# Nanobody mutations at a strand and helix of a STAS/SEC14 domain protein

The surface covered by the binder comprises a strand near the target's N-terminus, a neighbouring helix and the adjoining loops. The target is a STAS/SEC14 domain-containing protein from Sphingomonas, and the binder is a 120-residue nanobody. All structures and outcomes here are computed predictions, and none has been tested experimentally.

Target: MFEEPGFTFGYDADGGILTITLVGLWTMQTVAAYAAATEELRGTAPPGATSDRTLVDLRRAHLHVRDVAAALSTFHERHAAQTRRTAVVVGSALGAIQARRISPARETRSFADIAAARAWLIAPGGADTDG

Starting nanobody: QVQLQESGGGLVQAGGSLRLSCAASGSISSLLIIGWYRQAPGKQRELVAHSHMLAGTYYADSVKGRFTISRDNAKNTVYLQMNSLKPEDTAVYYCNAVRLGSSGGEDDYWGQGTQVTVSS

Predicted structure:
């Protein structure tokens, strides 16, 4: 039995990193709630506030339902210009395949653990490193 | 659930300084907004300052340049440094937080308040 589907936003101020944790077996209702929360975060941010670095933890997420995967892919493509670097943390090879299907390939890198992801996000020129 | 507890209030002479603290029982790094309101006797509660998750700050015009809000995520504490205090700053100061919820977050959290009294 999966965890209750959901998401959590956080901020790592030391690294300037927006953190996003996704959990459970997602439905289209979960996608809609996620999109609404993303818009609330961005819409309430003061002028000039941005996060150039995003860490997405997918280790406990199941996003493979066809409609869910398609909607997330579209959502992330639409918002790709709002972040320079996105690190995705996955727990398995199957998780990595799942992550690639919902993420823009050019703007994301996959990692097996949070420490490696964080190190890549804060490194100078991390976006131009082939990973 | 986040519980908020203010401290640092008191009596101070005009022109003086005071630092308020708001200790949270949970991580403040995941809070959309955390900040301070105040309410003077017979008046409506008003926003004083807040800190957004993405590190932006807001100050009411009446306190700009005199008050500074800051976060210490490691201690789960938010501070309000109040300088050049005036009698009109006299109020009960409340810590307030808004969480960005996972499926319908609208939870507001409030502290019990701390009295600040500025004598002329």
């Amino acid at each position: 039995m999966f965890e209750e589907p959901g998401f959590t936003f956080g901020y790592d101020a030391d690294g300037g990193i927006l953190t996003i944790t996704l959990v459970g077996l997602w439905t289209m209702q979960t996608v809609a709630a996620y999109a609404a929360a993303t818009e609330e975060l961005r819409g309430t941010a003061p002028p000039g506030a941005t996060s150039d670095r995003t860490l997405v933890d997918l280790r406990r997420a199941h996003l493979h339902v066809r409609d869910v995967a398609a909607a997330l892919s579209t959502f992330h493509e639409r918002h790709a210009a709002q972040t320079r670097r996105t690190a995705v943390v996955v727990g398995s090879a199957l998780g990595a395949i799942q992550a690639r299907r919902i993420s823009p390939a050019r703007e994301t890198r996959s990692f097996a653990d949070i420490a490696a992801a964080r190190a890549w996000l804060i490194a100078p020129g991390g976006a131009d490193t082939d990973g | 659930q986040v519980q908020l507890q203010e401290s640092g209030g008191g009596l101070v002479q005009a022109g003086g300084s005071l630092r308020l603290s708001c200790a949270a029982s949970g991580s403040i790094s995941s809070l959309l907004i955390i900040g301070w309101y105040r309410q003077a006797p017979g008046k409506q509660r008003e926003l004083v300052a807040h800190s957004h998750m993405l590190a932006g700050t807001y100050y009411a015009d009446s306190v700009k340049g005199r008050f500074t809000i800051s976060r210490d995520n490691a201690k789960n504490t938010v501070y309000l440094q109040m300088n050049s205090l005036k009698p009109e700053d006299t109020a009960v100061y409340y810590c307030n937080a808004v969480r960005l919820g996972s499926s319908g977050g609208e939870d507001d959290y409030w502290g019990q308040g701390t009295q600040v009294t500025v004598s002329s």

Residues are numbered sequentially along each chain, not by an antibody scheme. Each mutant is made from the best design so far and compared with it. The starting nanobody has no reliably predicted binding pose.

## L54Q

L54Q, in CDR2, underperforms the starting design in silico. Neither the leucine nor the polar glutamine gives a dependable pose, so contacts cannot explain the difference.

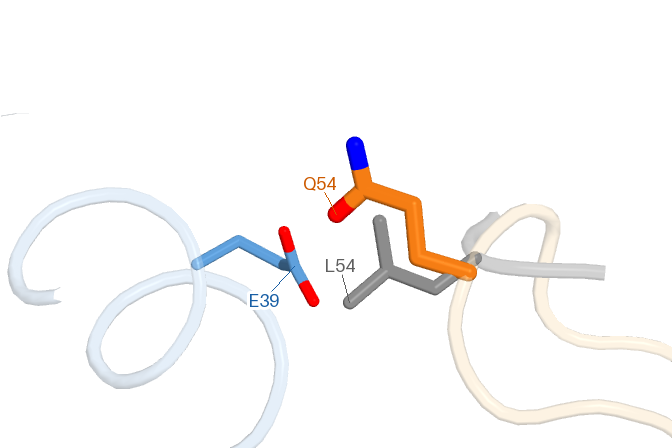
L54Q near target Glu39, with the old binder laid onto the new pose; in close-ups the old side chain is gray, the new one orange and target residues blue. These views use one predicted model apiece and draw its polar contacts as dashes; the text counts only contacts that most of the models share.

## M53F

The neighbouring CDR2 mutant, M53F, also underperforms. A rigid aromatic ring replaces a flexible chain, but the binder's placement remains too uncertain to suggest a cause.

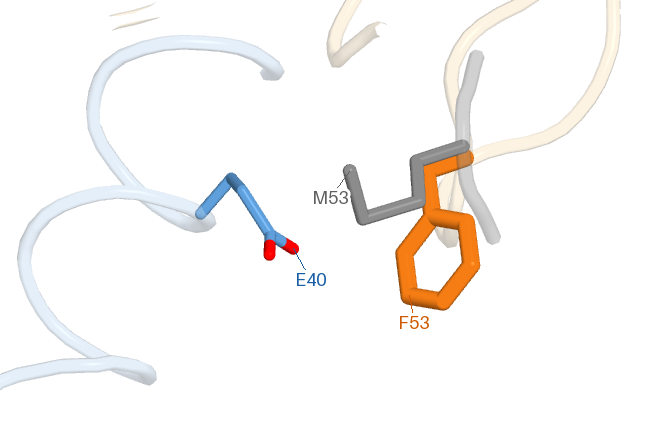
M53F near target Glu40, with the old binder laid onto the new pose.

## S29L

In CDR1, S29L underperforms the starting design. The model finds no convincing pose with either the small polar serine or the larger hydrophobic leucine, leaving the result unexplained.

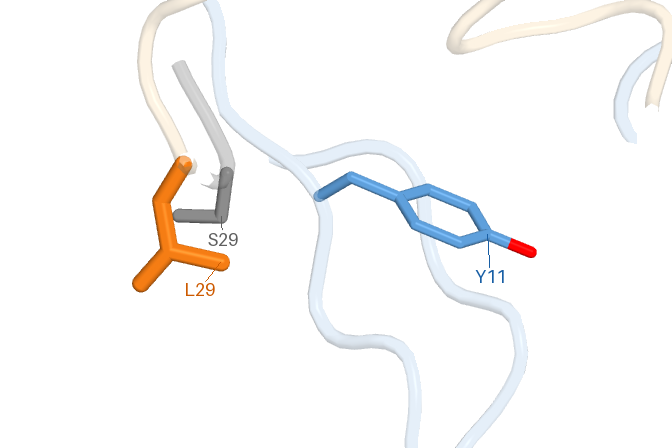
S29L with target Tyr11.

## A55G

A55G, in CDR2, outperforms the starting design in silico and becomes the best design so far. A credible pose now emerges, in which Gly55 only grazes target Pro46. With so little direct contact, the benefit may come from losing a methyl group or from backbone freedom that lets CDR2 settle against the target.

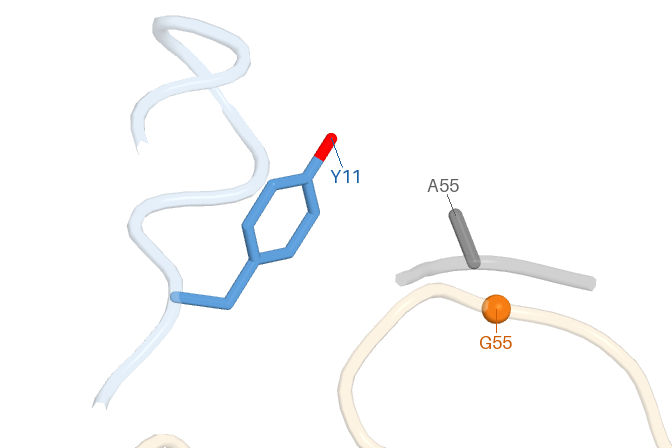
A55G with target Tyr11.

## S29F

Made on the A55G design, S29F underperforms. Binder Ser29 forms a backbone-to-backbone hydrogen bond with Tyr11 on the target strand, whereas the mutant has no reliable pose. As with leucine, a bulky hydrophobic side chain may hinder the close approach of the two backbones.

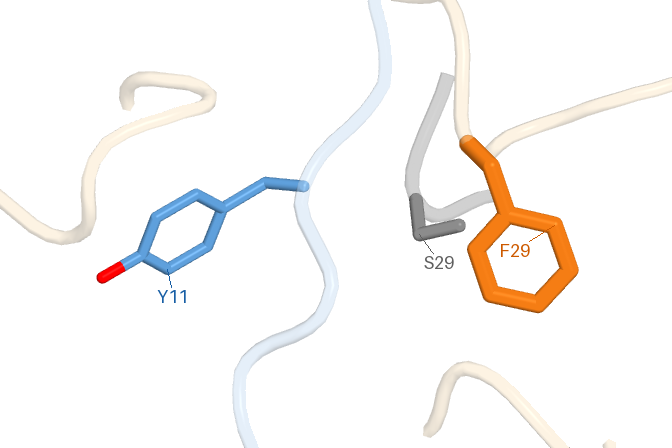
S29F with target Tyr11.

## H52P

The CDR2 mutation H52P underperforms by a wide margin. Binder His52 hydrogen-bonds to target Thr44 and rests against Thr44, Ala45 and Pro46, where the helix ends. Proline cannot donate a hydrogen bond and constrains the backbone, either of which could explain why the pose becomes uncertain.

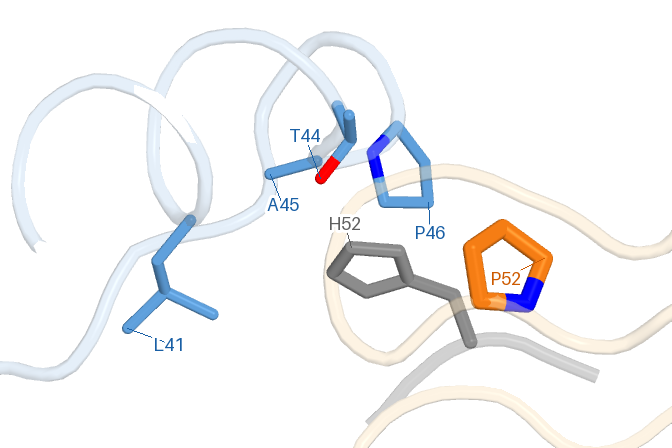
H52P with target Leu41, Thr44, Ala45 and Pro46, the mutant laid onto the earlier design's pose.

## L54R

L54R heavily underperforms the best design so far. Binder Leu54 lies against target Tyr11 and Leu41, bridging strand and helix, and no dependable pose survives its replacement. This largely hydrophobic spot probably accommodates a long, charged side chain poorly.

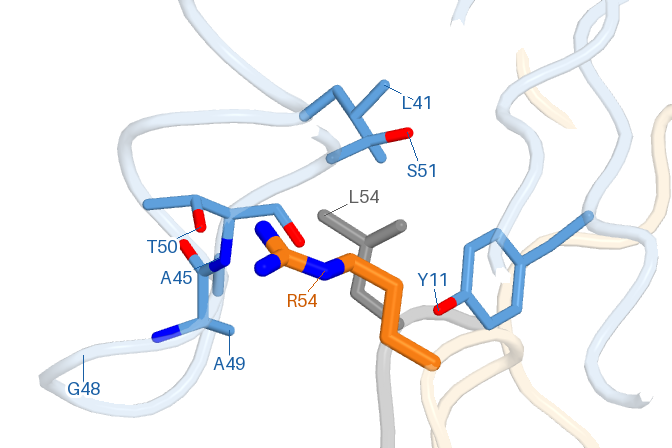
L54R with target Tyr11, Leu41, Ala45, Gly48, Ala49, Thr50 and Ser51, the mutant laid onto the earlier design's pose.

## H52R

H52R likewise underperforms severely in silico. The histidine's contacts with target Thr44, Ala45 and Pro46 give way to an unresolved pose. Arginine can donate hydrogen bonds, so this result and H52P together suggest that the compact ring's fit matters as well as its polarity.

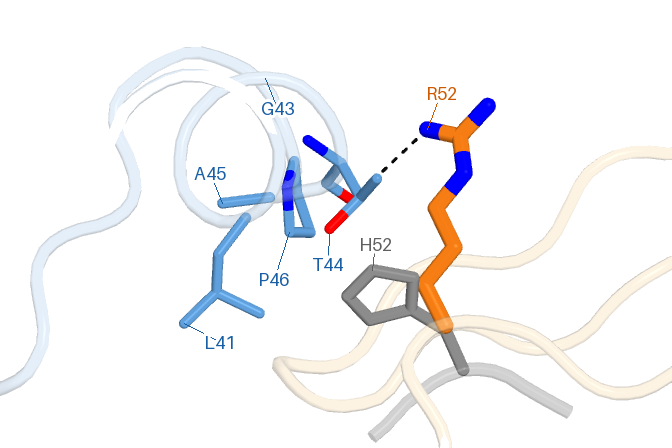
H52R with target Leu41, Gly43, Thr44, Ala45 and Pro46.

## S103R

S103R, in CDR3, outperforms the A55G design by a large margin and is carried forward. The serine only brushes target Ala33, while the arginine also reaches Glu4, Pro5, Gly6 and Phe7, all lightly. Next door, binder Ser102 gains a backbone-to-backbone hydrogen bond with target Phe7. Arginine may help position CDR3 along the strand, perhaps drawn by the acidic Glu4, although no salt bridge is seen.

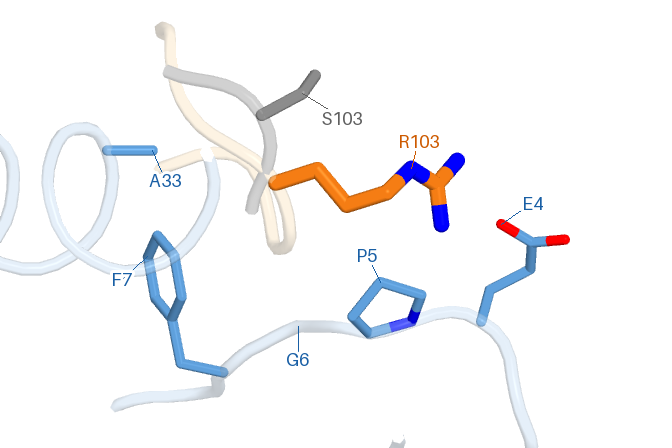
S103R with target Glu4, Pro5, Gly6, Phe7 and Ala33.

## S102R

S102R underperforms the design carrying A55G and S103R. The backbone hydrogen bond from binder Ser102 to target Phe7 disappears, and the arginine makes no consistent contact with the target. A long side chain here seems to interfere with backbone pairing.

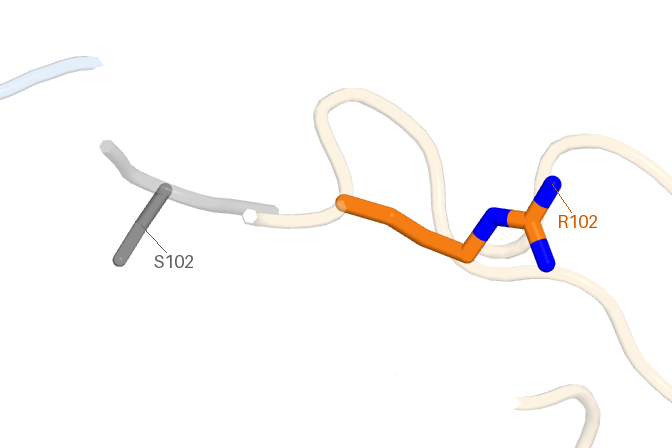
S102R, with the old binder laid onto the new pose and no target residue close enough to be drawn.

## G101I

Another CDR3 mutant, G101I, underperforms in silico. Isoleucine touches target Phe7 as faintly as glycine does, and binder Ser102 loses its backbone bond to that residue. The branched side chain may restrict a loop conformation that glycine permits.

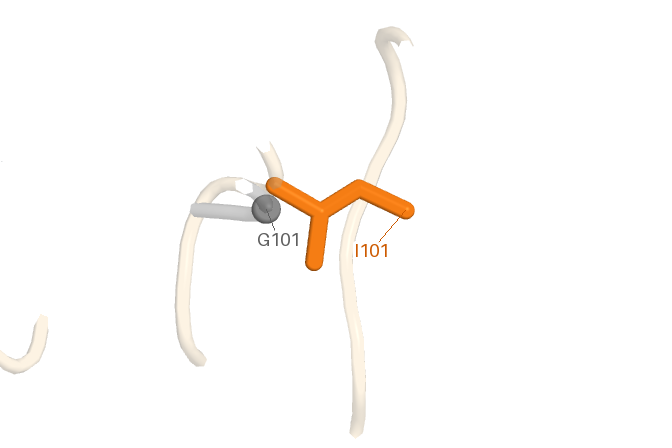
G101I, with no target residue close enough to be drawn.

## S102W

With S102W, the binder again underperforms. Tryptophan lies against target Glu4, Pro5, Gly6 and Phe7, but the serine's backbone hydrogen bond to Phe7 is gone. Both large replacements at this position lose that bond, and added packing apparently does not compensate.

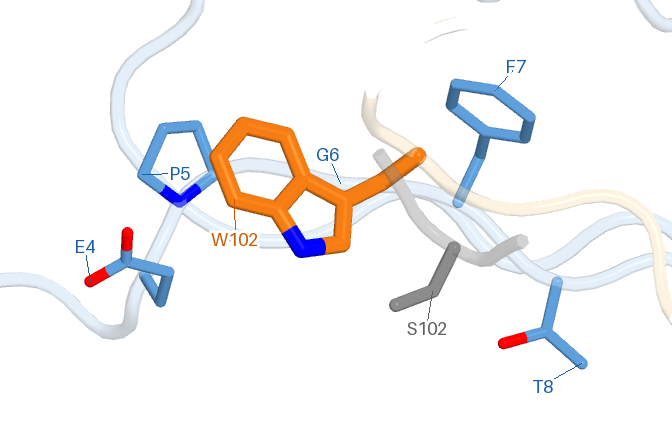
S102W with target Glu4, Pro5, Gly6, Phe7 and Thr8.

## E106R

E106R, in CDR3, outperforms the best design so far and takes its place, retaining A55G and S103R. Binder Glu106 presses against Glu40 on the target helix, bringing two negative charges together. Arginine keeps the packing and forms a salt bridge with Glu40. Turning repulsion into attraction is the likely source of the gain.

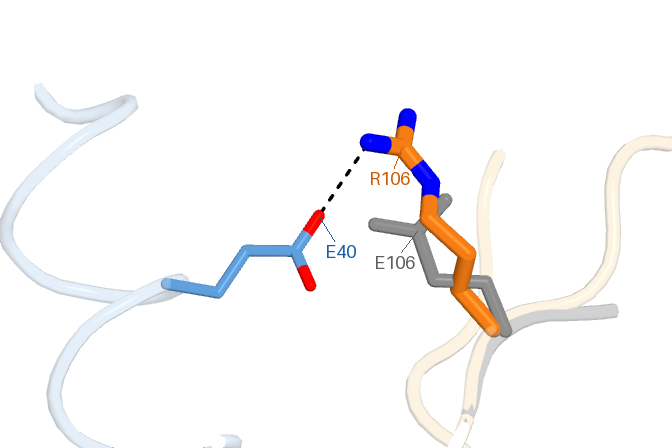
E106R with target Glu40.

## R103N

R103N underperforms the design that now includes E106R. Asparagine keeps only the marginal contact with target Ala33, losing the arginine's reach to Glu4 through Phe7. Binder Ser102 also loses its backbone bond to Phe7. This resembles the earlier serine, suggesting that a short neutral side chain does not hold the loop in place.

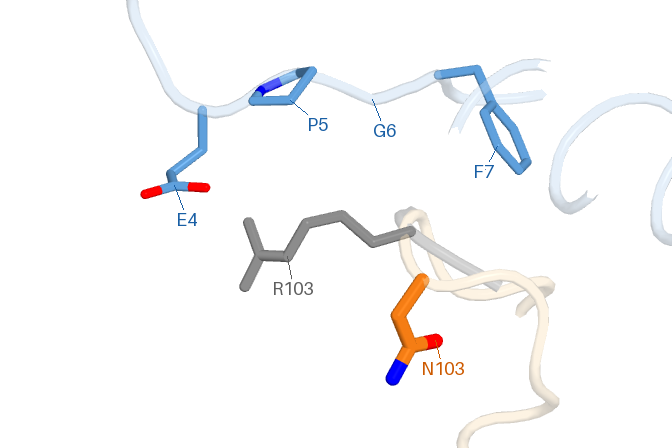
R103N with target Glu4, Pro5, Gly6 and Phe7.

## L54A

The truncation L54A underperforms in silico. In place of leucine's packing against target Tyr11 and Leu41, alanine just skims Tyr11, Ala49 and Thr50. Binder His52 and Met53 also lose their packing against Leu41. Taken with glutamine and arginine, this suggests that the position needs both bulk and hydrophobicity.

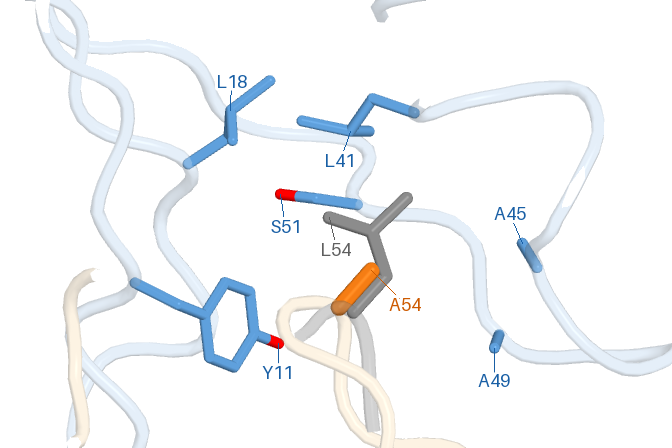
L54A with target Tyr11, Leu18, Leu41, Ala45, Ala49 and Ser51.

## R103W

R103W underperforms the best design so far. Tryptophan grazes only target Ala33, without the arginine's contacts from Glu4 to Phe7. Binder Ser102 trades its backbone-to-backbone bond for a different hydrogen bond to the Phe7 backbone, and binder His52 loses both its packing and its hydrogen bond with target Leu41. Size alone therefore seems insufficient to replace arginine's flexible reach and charge.

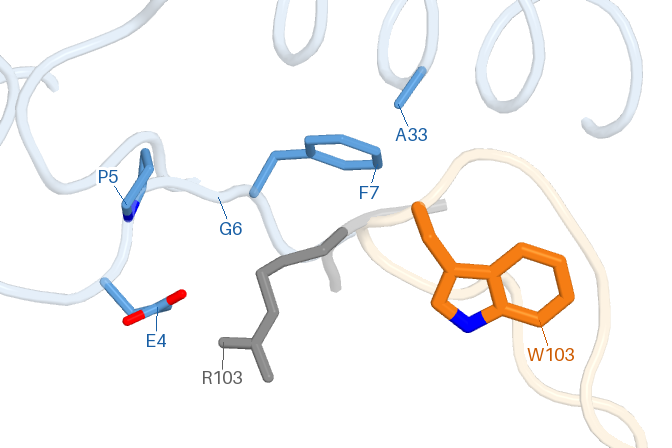
R103W with target Glu4, Pro5, Gly6, Phe7 and Ala33.

## L32G

In CDR1, L32G underperforms by a large margin. Leucine sits against Glu40 and Leu41 on the target helix, whereas glycine retains only a slight contact with Leu41. Binder Arg103 gains packing against target Glu4, but this apparently cannot offset the lost cover over the helix.

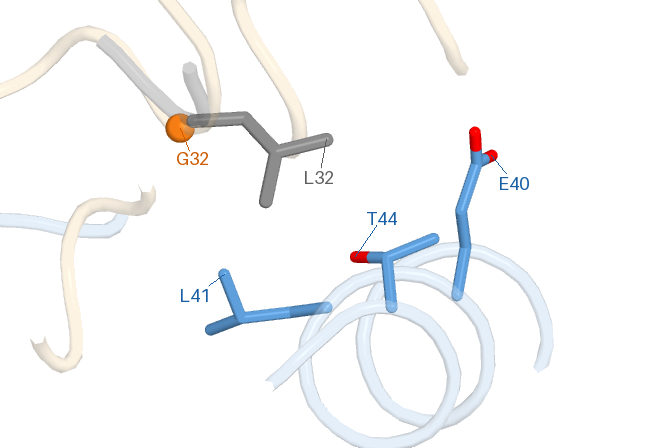
L32G with target Glu40, Leu41 and Thr44.

## S29D

S29D performs on a par with the best design so far and is not carried forward. Aspartate lies against target Thr8 instead of making the backbone bond to Tyr11, while binder Ser30 gains hydrogen bonds to the backbone of target Phe9. Packing is lost between binder Met53 and target Tyr11, and between binder Leu100 and target Ala37. CDR1 appears to shift along the strand, with gains and losses roughly balancing.

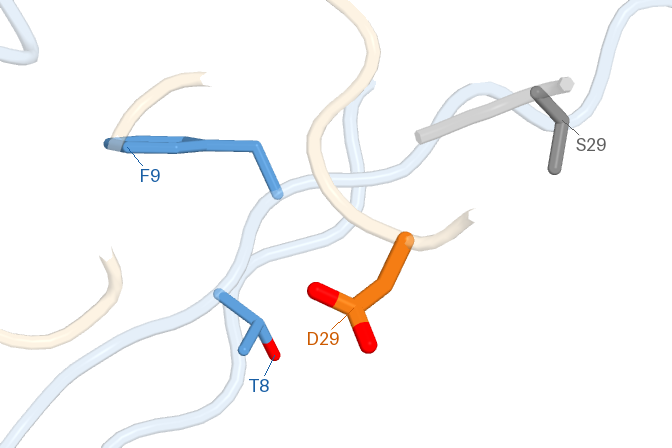
S29D with target Thr8 and Phe9, the old binder laid onto the new pose.

## The final design

The best design overall carries A55G, S103R and E106R. It far outperforms the starting nanobody in silico, and its interface is predicted with confidence.

Final nanobody: QVQLQESGGGLVQAGGSLRLSCAASGSISSLLIIGWYRQAPGKQRELVAHSHMLGGTYYADSVKGRFTISRDNAKNTVYLQMNSLKPEDTAVYYCNAVRLGSRGGRDDYWGQGTQVTVSS

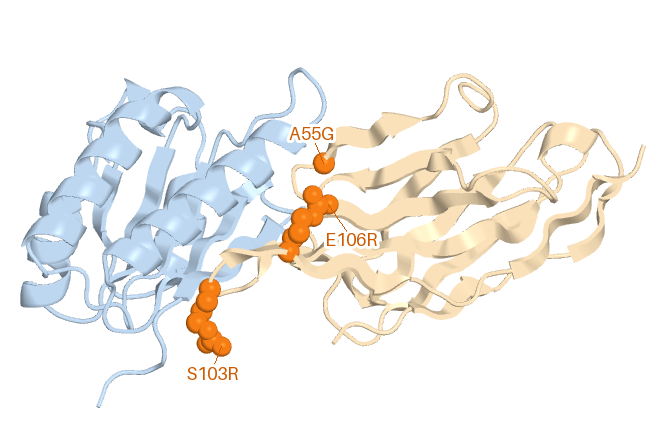
The final complex, with the target pale blue, the binder pale orange and side chains that differ from the start as orange spheres.

## What the target favors in a binder

The predictions favor hydrophobic cover across the strand and helix, centred on target Leu41. Binder Leu32, Met53, Leu54 and Leu100 all contact it, and between them also cover target Phe9, Gly10, Tyr11, Ala37 and Glu40. The evidence is strongest for leucines at 32 and 54, since Met53 is varied only before a pose emerges and Leu100 is never mutated. At the helix end, binder His52 supplies a compact polar ring that fits against target Leu41, Thr44, Ala45 and Pro46, with hydrogen bonds to Thr44 and the backbones of Leu41 and Ala45.

Along the strand, the predictions favor backbone pairing by small polar residues: binder Ser29 with target Tyr11, and binder Ser102 with target Phe7. Aspartate is tolerated at 29 with different contacts. Glycine is preferred at binder positions 55 and 101, probably for the freedom it gives the loops. Arginine is favored at 106, opposite target Glu40, and at 103, where its own contacts are light and its benefit may be indirect.

The predictions argue against bulky side chains at binder positions 29, 101 and 102, shrinking either leucine at 32 or 54, polar or charged residues at 54, proline or arginine at 52, and a negative charge facing target Glu40.